Our target is a phosphoglycerate mutase from the Bacteroidota/Chlorobiota group, and the chain shown may be only one domain of it.

The target's sequence: MDLYFLRHTTVAVDNDVCYGQTEIPVASSFLQEAADTMKLVPDKMHAVYFSSPTRRCIQLAEFISKRPAMQDDRLADLNFGAWERKKWDEIEEQQLESWMSDVIYQAPPDGESYEQLILRIKDFFEEIIMKNYKTVVISTHASVIRAILSYVLEIPYHRTFDMQIAFGSITKISVDGQSITVEYINRV

Against it we set a small binder of 63 residues.

The starting binder's sequence: MFRLTRKEMLVAFLVFLISQMFGLSEEEIEEMVERQSKKYGFDREVESKILRAVLELIDYRRF

Structure prediction before any mutation:
């Protein structure tokens, strides 16, 4: 089984805005970025397509597949809860400081921690690798791709920040029986 | 590197975390530091110190 993890294309929002599961439109460069990503996806006609439920991920998956993608809530980005759509400097200083001291285990108010995200991604991955799919394409977010890499490589999640996951990039994992191989990371 | 105030340090750590979570380019990091500095009334010397601190945090994690 070959799994291709796609990060959605560039979004039309300033980099000072906190967003995770919030719906954010893609940038005007979407068609060019999506076309570039599509060139890197092999076997497009026979692949099974999964997507995060956010439009930015669905748009990329369906641009490539030309058909509806299977949405899975486990592929969603981190839930920033009460911080969603706020500018980072609008967040209460004490709350932000507390969260920054332990981002893996601390959650934003009404949000989720990275530990909770890792657990739902692990559950998705373990389910998918038990299927009889040959080629799987997964349109998702950088946080999810980092969670898969952390799980497969058995490294702490914070070590995945040493790896770039660019907008529109592809990360390939192959599964053959008990063998799991990271074939490449952040192909653009 | 000169010592940063508590507020300046928080801005540096915030920019660092956002840069890692969202995969910001160095240009995007510079833009974010500039916007934060203008907002808090930091002068160009302080802005430069914050940017240097962010970039050093990124390089330190690579060692």
């Amino acid at each position: 089984m070959d799994l291709y993890f796609l990060r959605h294309t560039t979004v039309a929002v300033d980099n000072d805005v906190c967003y995770g599961q919030t719906e954010i439109p893609v940038a005007s460069s979407f068609l060019q970025e999506a076309a570039d990503t599509m060139k890197l996806v092999p076997d497009k006609m026979h692949a099974v397509y999964f997507s995060s439920p956010t439009r930015r991920c669905i748009q990329l998956a369906e641009f490539i597949s030309k058909r509806p993608a299977m949405q899975d809530d486990r592929l969603a980005d981190l839930n920033f809860g009460a911080w969603e759509r706020k500018k980072w400097d609008e967040i209460e200083e004490q709350q932000l400081e507390s969260w920054m001291s332990d981002v893996i285990y601390q959650a934003p108010p009404d949000g989720e921690s990275y530990e909770q995200l890792i657990l739902r991604i692990k559950d998705f991955f373990e389910e998918i690798i038990m299927k009889n799919y040959k080629t799987v394409v997964i349109s998702t977010h950088a946080s999810v791709i980092r969670a898969i890499l952390s799980y497969v490589l058995e490294i702490p999640y914070h070590r995945t920040f040493d790896m770039q996951i660019a907008f529109g990039s592809i990360t390939k994992i192959s599964v053959d029986g008990q063998s799991i191989t990271v074939e490449y990371i952040n192909r653009v | 590197m000169f010592r940063l105030t508590r507020k300046e340090m928080l801005v540096a750590f915030l920019v660092f975390l956002i840069s890692q979570m969202f995969g910001l380019s160095e240009e995007e990091i510079e833009e974010m530091v500039e916007r934060q500095s203008k907002k808090y009334g930091f002068d160009r010397e302080v802005e430069s110190k914050i940017l240097r601190a962010v970039l050093e945090l990124i390089d330190y994690r690579r060692f």

How does this binder sit? Most of the contact comes from its first helix. There Leu14, Leu17, Ile18 and Met21 lie against a greasy, aromatic patch on the target that includes Trp88, Leu96, Trp99, Met100 and Phe161. Near the start of that helix, Arg6 and Lys7 form salt bridges with the target's Glu97 and Glu93. The binder's second helix adds contacts at the rim, where Arg35 hydrogen-bonds to the target's Asn15 and Lys39 rests on its Asp89. The structures are modelled, and whether each change helps or hurts binding is likewise a computed prediction that no measurement has confirmed.

## Tyr40 and Arg61

How should the candidate with p.Tyr40Phe + p.Arg61His rank against the running best, which for now is the starting design? Level with it, by prediction, so the starting design stays.

What do these residues do beforehand? Tyr40, on the second helix, has no lasting contact with the target. Arg61, in the closing loop, only grazes the target's His158, Arg159, Phe161 and Asp162. After the edits, neither new side chain is placed with confidence. Little contact was there to lose, which may be why little changes.

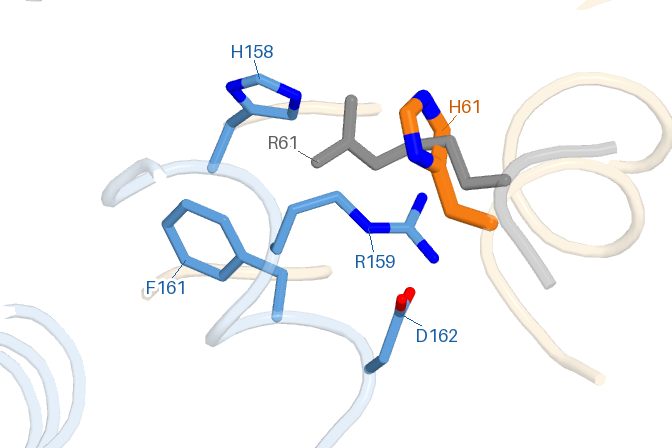
Close-up of p.Arg61His, with the old side chain gray, the new one orange, and the target's His158, Arg159, Phe161 and Asp162 in blue. Each close-up shows one of several predicted models, with close polar atoms joined by dashes; the text counts only contacts that most of the models share.

## Ile18 and Tyr40

We have to decide which designs to keep, so should we expect the candidate with p.Ile18Ser + p.Tyr40Glu to bind worse than the running best? Yes, it is predicted to bind worse, and the starting design remains the one to beat.

Ile18 sits on the first helix, against the target's Trp88. Serine in its place has no confident position, and neither does Glu40. Serine is smaller and more polar than isoleucine, so it probably suits the tryptophan less well. The two edits arrive together, though, so we can't say how much each one costs.

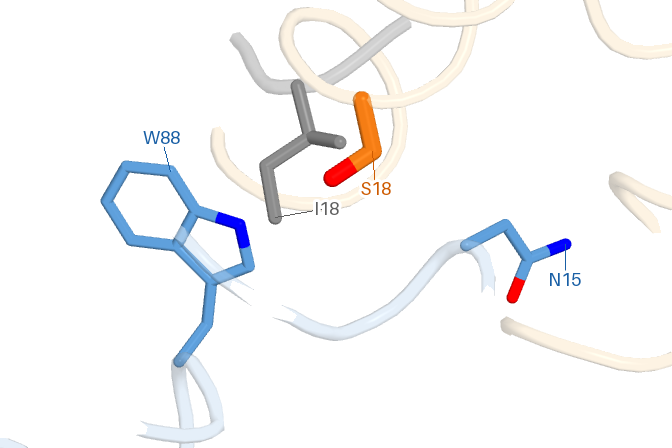
Close-up of p.Ile18Ser with the target's Asn15 and Trp88.

## Gln20, Arg35 and Arg61

Do p.Gln20Lys + p.Arg35Lys + p.Arg61Ala improve binding, or are they a liability? Neither: the prediction is neutral, and the starting design is kept.

Look at what survives. On the first helix, Lys20 still lies against the target's Phe161, as Gln20 did. On the second, Arg35 gives up its hydrogen bond to Asn15, while Lys35 forms a salt bridge with the target's Asp16. Ala61 keeps only a faint touch on Asp162. Lysine carries the same positive charge as arginine, which probably helps it suit this acidic neighbor.

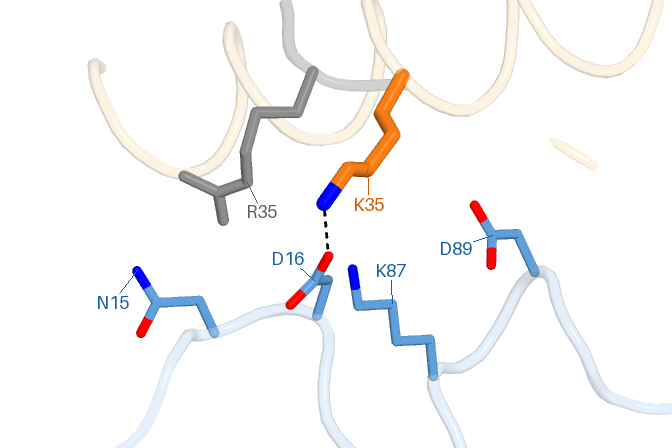
Close-up of p.Arg35Lys with the target's Asn15, Asp16, Lys87 and Asp89.

## Ile18, Leu24 and Gln36

How do p.Ile18Glu + p.Leu24Ile + p.Gln36His alter the way the binder recognizes the target? Recognition is predicted to worsen, so the starting design stays in place.

Before the edits, Ile18 covers Trp88, Leu24 in the loop between the helices touches Asn15, and Gln36 on the second helix lightly meets Asp89. Afterwards, none of the three new side chains is confidently placed. A charged glutamate is likely a poor partner for Trp88's broad aromatic face. That doesn't clear the other two edits, which are not tested apart from it.

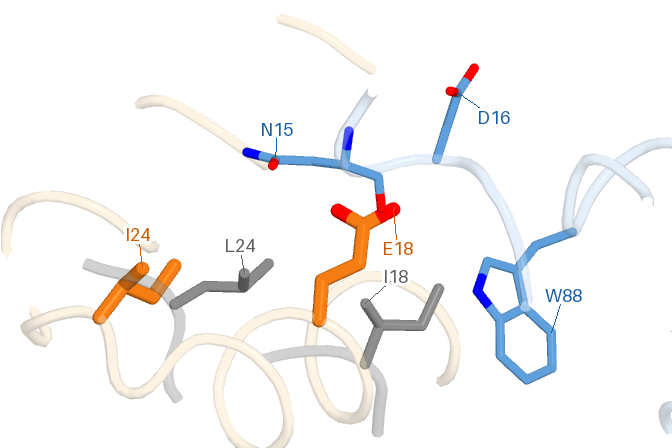
Close-up of p.Ile18Glu and p.Leu24Ile with the target's Asn15, Asp16 and Trp88.

## Met32 and Arg35

Do p.Met32Leu + p.Arg35Lys strengthen binding to the target? No, binding is predicted to stay about the same, and the starting design is retained.

Both residues are on the second helix. Met32 lightly touches the target's Asn15, Asp16 and Trp88, whereas Leu32 settles on Asp16. Arg35 exchanges its hydrogen bond with Asn15 for a salt bridge from Lys35 to Asp16. One greasy side chain replaces another and one positive charge replaces another, so a level result seems reasonable.

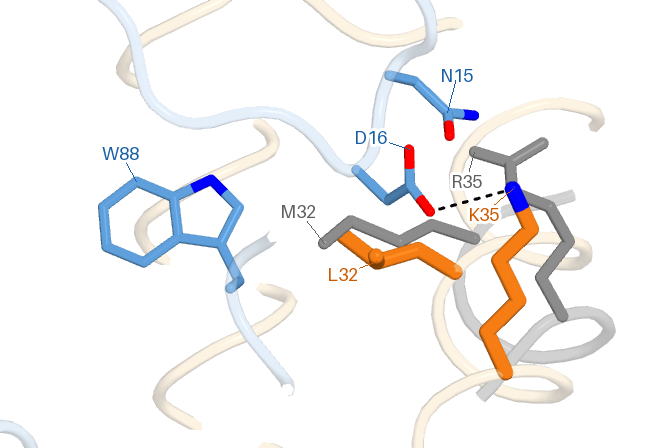
Close-up of p.Arg35Lys and p.Met32Leu with the target's Asn15, Asp16 and Trp88.

## Leu14, Met21 and Arg62

Where should the candidate with p.Leu14Glu + p.Met21Glu + p.Arg62Asn rank against the running best? Below it, the prediction says, and the starting design holds.

Leu14 rests on the target's Leu96 and Met100, and Met21 on Trp99, Tyr114 and Phe161. Arg62, in the closing loop, only brushes Gln164. All three replacements lose any confident position. Two negative charges now face a mostly greasy surface, which is probably unfavorable, though the share owed to each edit stays unknown.

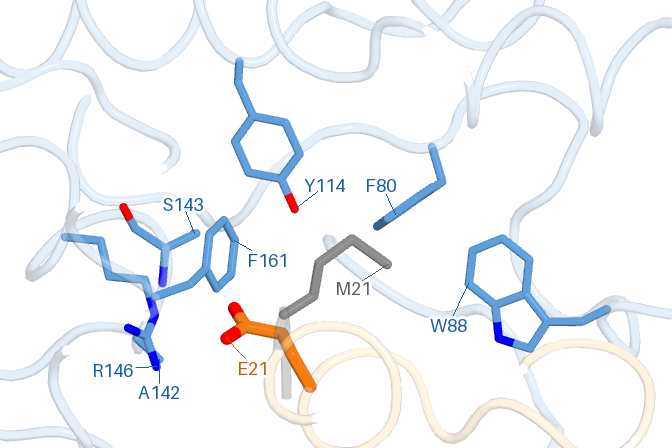
Close-up of p.Met21Glu with the target's Phe80, Trp88, Tyr114, Ala142, Ser143, Arg146 and Phe161.

## Leu14 and Gln36

Would we keep the candidate with p.Leu14His + p.Gln36Glu, or should it bind worse than the running best? Worse, by prediction, so the starting design is still carried forward.

Here Leu14's contacts with the target's Leu96 and Met100 are at stake again, along with Gln36's light touch on Asp89. Neither His14 nor Glu36 is confidently placed. Histidine is more polar than leucine and probably fits the greasy pair less well. Glu36 also brings a negative charge near an aspartate, and the two effects can't be separated.

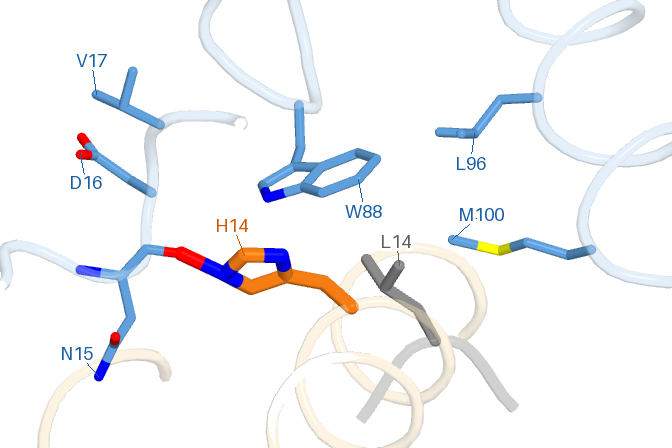
Close-up of p.Leu14His with the target's Asn15, Asp16, Val17, Trp88, Leu96 and Met100.

## Arg6 and Glu28

Do p.Arg6Lys + p.Glu28Gln help binding, or are they a liability? They are predicted to be neutral, and the starting design is again the one we keep.

Arg6 begins with a salt bridge to the target's Glu97, but Lys6 only lightly touches that residue. At the start of the second helix, Glu28 has a slight contact with Asn15, and Gln28 makes a hydrogen bond to it through its backbone. Gln20's backbone also gains one to the target's Arg146. These gains may offset the weaker contact at Glu97.

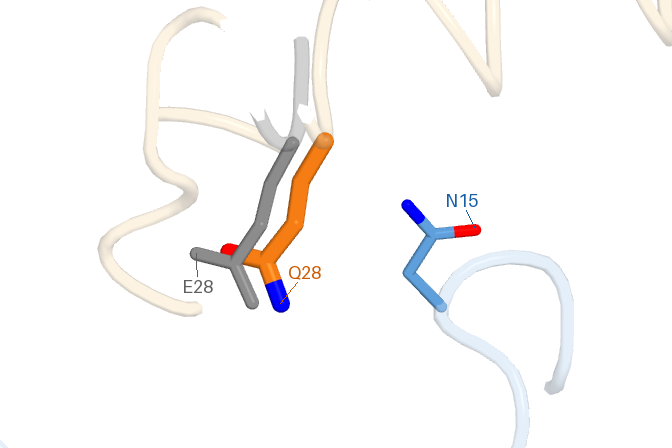
Close-up of p.Glu28Gln with the target's Asn15.

## Leu10, Leu17 and Phe22

How do p.Leu10Phe + p.Leu17Val + p.Phe22Tyr alter recognition of the target? Recognition is predicted to improve, and this candidate becomes the running best.

All three positions are on the first helix. Leu10 touches Glu97, and Phe10 reaches Leu96 as well. Leu17 lies on Trp99, while Val17 lies on Met100. Phe22 touches the target's Tyr19; Tyr22 keeps that contact, adds Trp88, and its side chain hydrogen-bonds to Tyr19's backbone. Elsewhere, the binder's Glu31 gains a hydrogen bond to Asn15, while Arg6 loses its salt bridge with Glu97. Tyrosine's added hydroxyl plausibly helps, but the three edits share the credit.

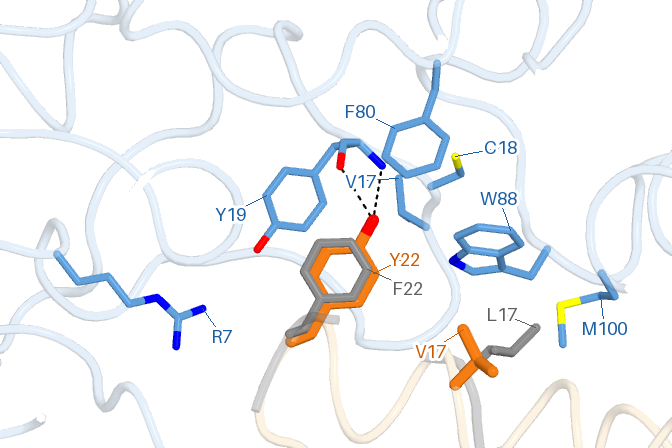
Close-up of p.Phe22Tyr and p.Leu17Val with the target's Arg7, Val17, Cys18, Tyr19, Phe80, Trp88 and Met100.

## Phe10 and Glu31

Do p.Phe10Tyr + p.Glu31Arg strengthen binding? No, the predicted binding stays about the same, so the running best keeps Phe10 and Glu31.

Phe10 sits on the target's Leu96 and Glu97; Tyr10 meets Glu93, Glu97 and Met100 instead. On the second helix, Arg31 has no lasting contact, so Glu31's hydrogen bond to Asn15 is gone. Arg6 regains its salt bridge with Glu97, Tyr22's backbone hydrogen-bonds to Arg7, and Met32 touches Asn15, but Tyr40 lets go of Glu93. Gains and losses may roughly cancel.

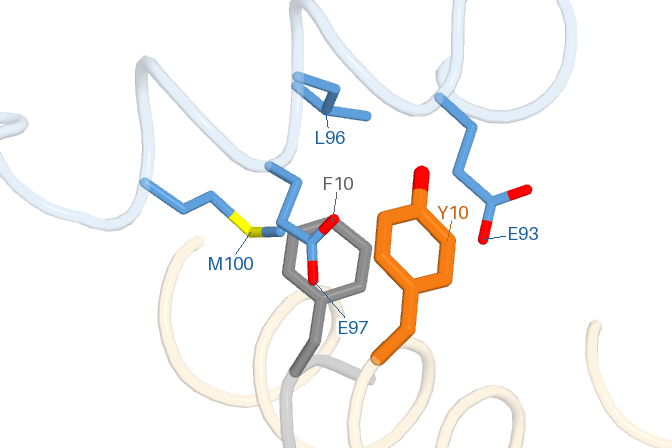
Close-up of p.Phe10Tyr with the target's Glu93, Leu96, Glu97 and Met100.

## Gln36 and Arg61

Where does the candidate with p.Gln36Ile + p.Arg61Ala rank against the running best? Level with it, by prediction, and neither edit is carried forward.

Gln36 has slight contact with the target's Trp88 and Asp89, and Ile36 keeps only the touch on Asp89. Arg61 grazes Phe161, Asp162 and Gln164, whereas Ala61 holds nothing steadily. Tyr22's backbone gains a hydrogen bond to Arg7 as Glu31 loses its bond to Asn15. The contacts being exchanged are mostly light, which may explain the level result.

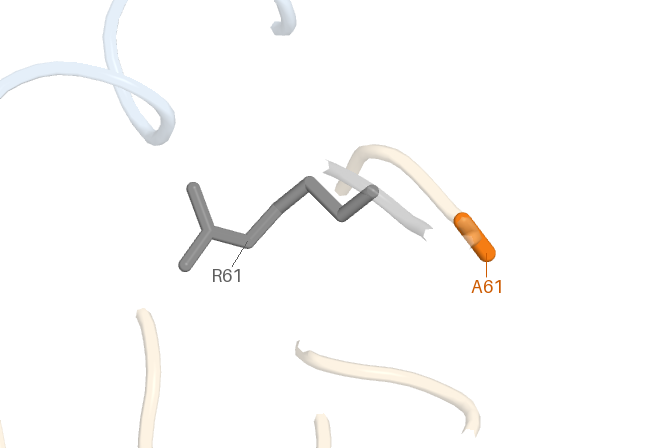
Close-up of p.Arg61Ala, with the old binder laid onto the new pose and no target residue close enough to be drawn.

## Met21 and Glu28

Should we expect the candidate with p.Met21Lys + p.Glu28Gly to bind worse than the running best? Yes, and far worse, according to the prediction; the running best is unchanged.

In the running best, Met21 nestles among the target's Phe80, Trp88, Trp99 and Phe161, and Glu28 rests on Asn15. Neither Lys21 nor Gly28 is confidently placed. Putting a positive charge among those greasy rings is probably costly. Glycine also removes a whole side chain at position 28, so the loss can't be pinned on lysine alone.

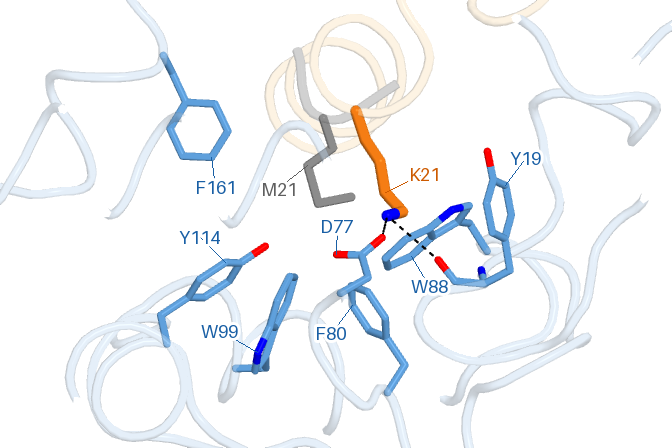
Close-up of p.Met21Lys with the target's Tyr19, Asp77, Phe80, Trp88, Trp99, Tyr114 and Phe161.

## Met21 and Arg35

Do p.Met21Ile + p.Arg35Lys improve binding, or are they a liability? They are predicted to improve it, and both edits enter the running best.

Ile21 keeps the contacts with the target's Phe80 and Trp99 but gives up those with Trp88 and Phe161. Lys35 keeps the salt bridge with Asp16 and loses Arg35's hydrogen bond to Asn15. Around them, Phe10 reaches Glu93, Tyr22's backbone hydrogen-bonds to Arg7, and Glu28 replaces Glu31 as Asn15's partner. Isoleucine is still greasy, which likely suits the site, but the contacts don't show which edit brings the gain.

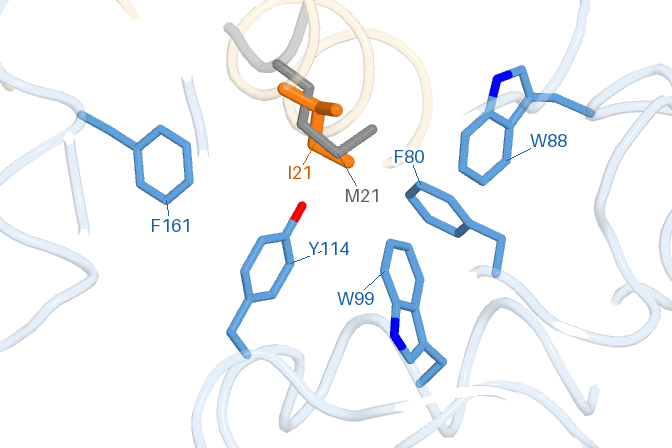
Close-up of p.Met21Ile with the target's Phe80, Trp88, Trp99, Tyr114 and Phe161.

## Leu24 and Gln36

How do p.Leu24Phe + p.Gln36Ile alter the way the binder recognizes the target? Recognition is predicted to improve, and the running best now carries Phe24 and Ile36.

Phe24, in the loop between the helices, lies on Asn15 just as Leu24 does. Ile36 keeps the same slight touch on Asp89. Glu28 now hydrogen-bonds to Asn15 through its backbone, and Met32 moves from Asn15 to Trp88. Phenylalanine's larger side chain may cover more of the target here, yet the listed contacts hardly account for the gain.

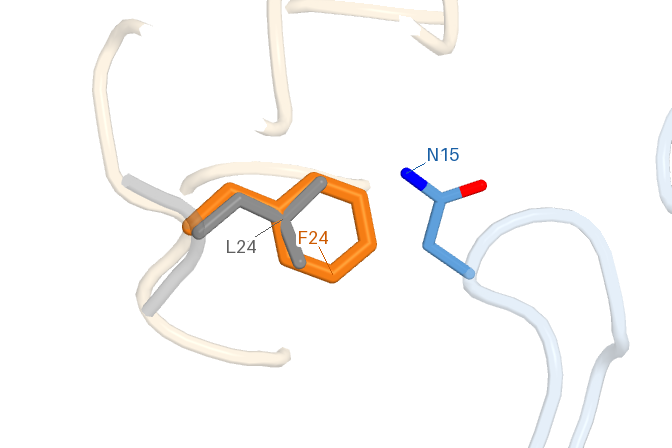
Close-up of p.Leu24Phe with the target's Asn15.

## Gln20 and Met32

Do p.Gln20Lys + p.Met32Leu strengthen binding? Yes, binding is predicted to be stronger, and this candidate becomes the running best.

Lys20 stays against the target's Phe161, as Gln20 did. Leu32 leaves Trp88 for Asn15 and Asp16. At the end of the chain, Phe63 gains contact with the target's Val103. Each edit has appeared before in a candidate that came out level, so neither can be singled out, and the contacts don't settle why the pair does better here.

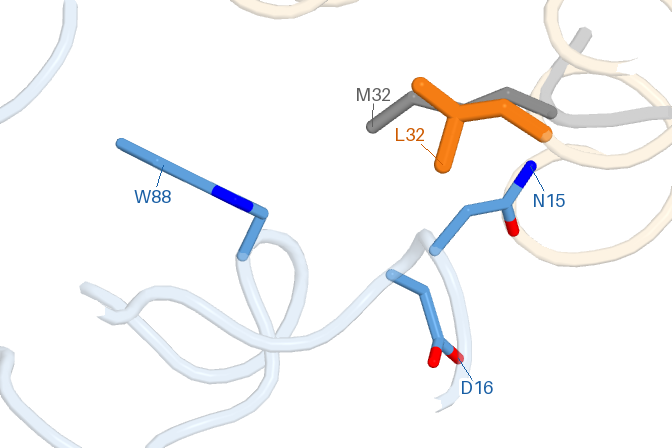
Close-up of p.Met32Leu with the target's Asn15, Asp16 and Trp88.

## What this target wants

This last candidate is the overall best, predicted to bind far better than the starting design.

The final binder's sequence: MFRLTRKEMFVAFLVFVISKIYGFSEEEIEELVEKISKKYGFDREVESKILRAVLELIDYRRF

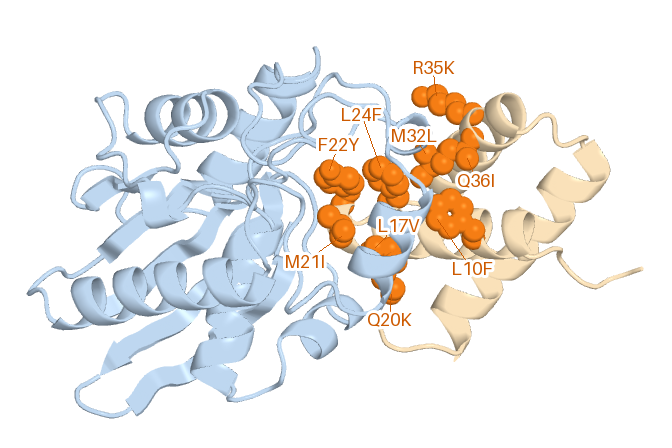
The whole final complex, with the target pale blue, the binder pale orange, and the side chains that differ from the start shown as orange spheres.

So what should a binder bring to this surface? The predictions favor a greasy face on the first helix. Phe10, Phe13, Leu14, Val17, Ile18 and Ile21 carry it in the final model, against the target's Trp88, Leu96, Trp99 and Met100. Keep polar or charged side chains away from 14, 18 and 21: every candidate that put one there is predicted to be worse, though always with a companion edit. Tyr22 fits beside Tyr19 and Trp88, and it arrived in a predicted improvement shared with two other edits.

Around that face, the predictions favor positive charge opposite the target's acids. Arg6 and Lys7 face Glu97 and Glu93, Lys35 meets Asp16, and Lys39 meets Asp89. Arginine and lysine may be close to interchangeable at 6 and 35, since swaps there never accompany a predicted loss.

At the rim, Phe24, Leu32 and Ile36 are reasonable choices, but their separate worth is unproven. Position 61 looks tolerant, as histidine and alanine there appear only in level candidates. It makes sense to spend design effort first on the greasy face, then on the charges around it.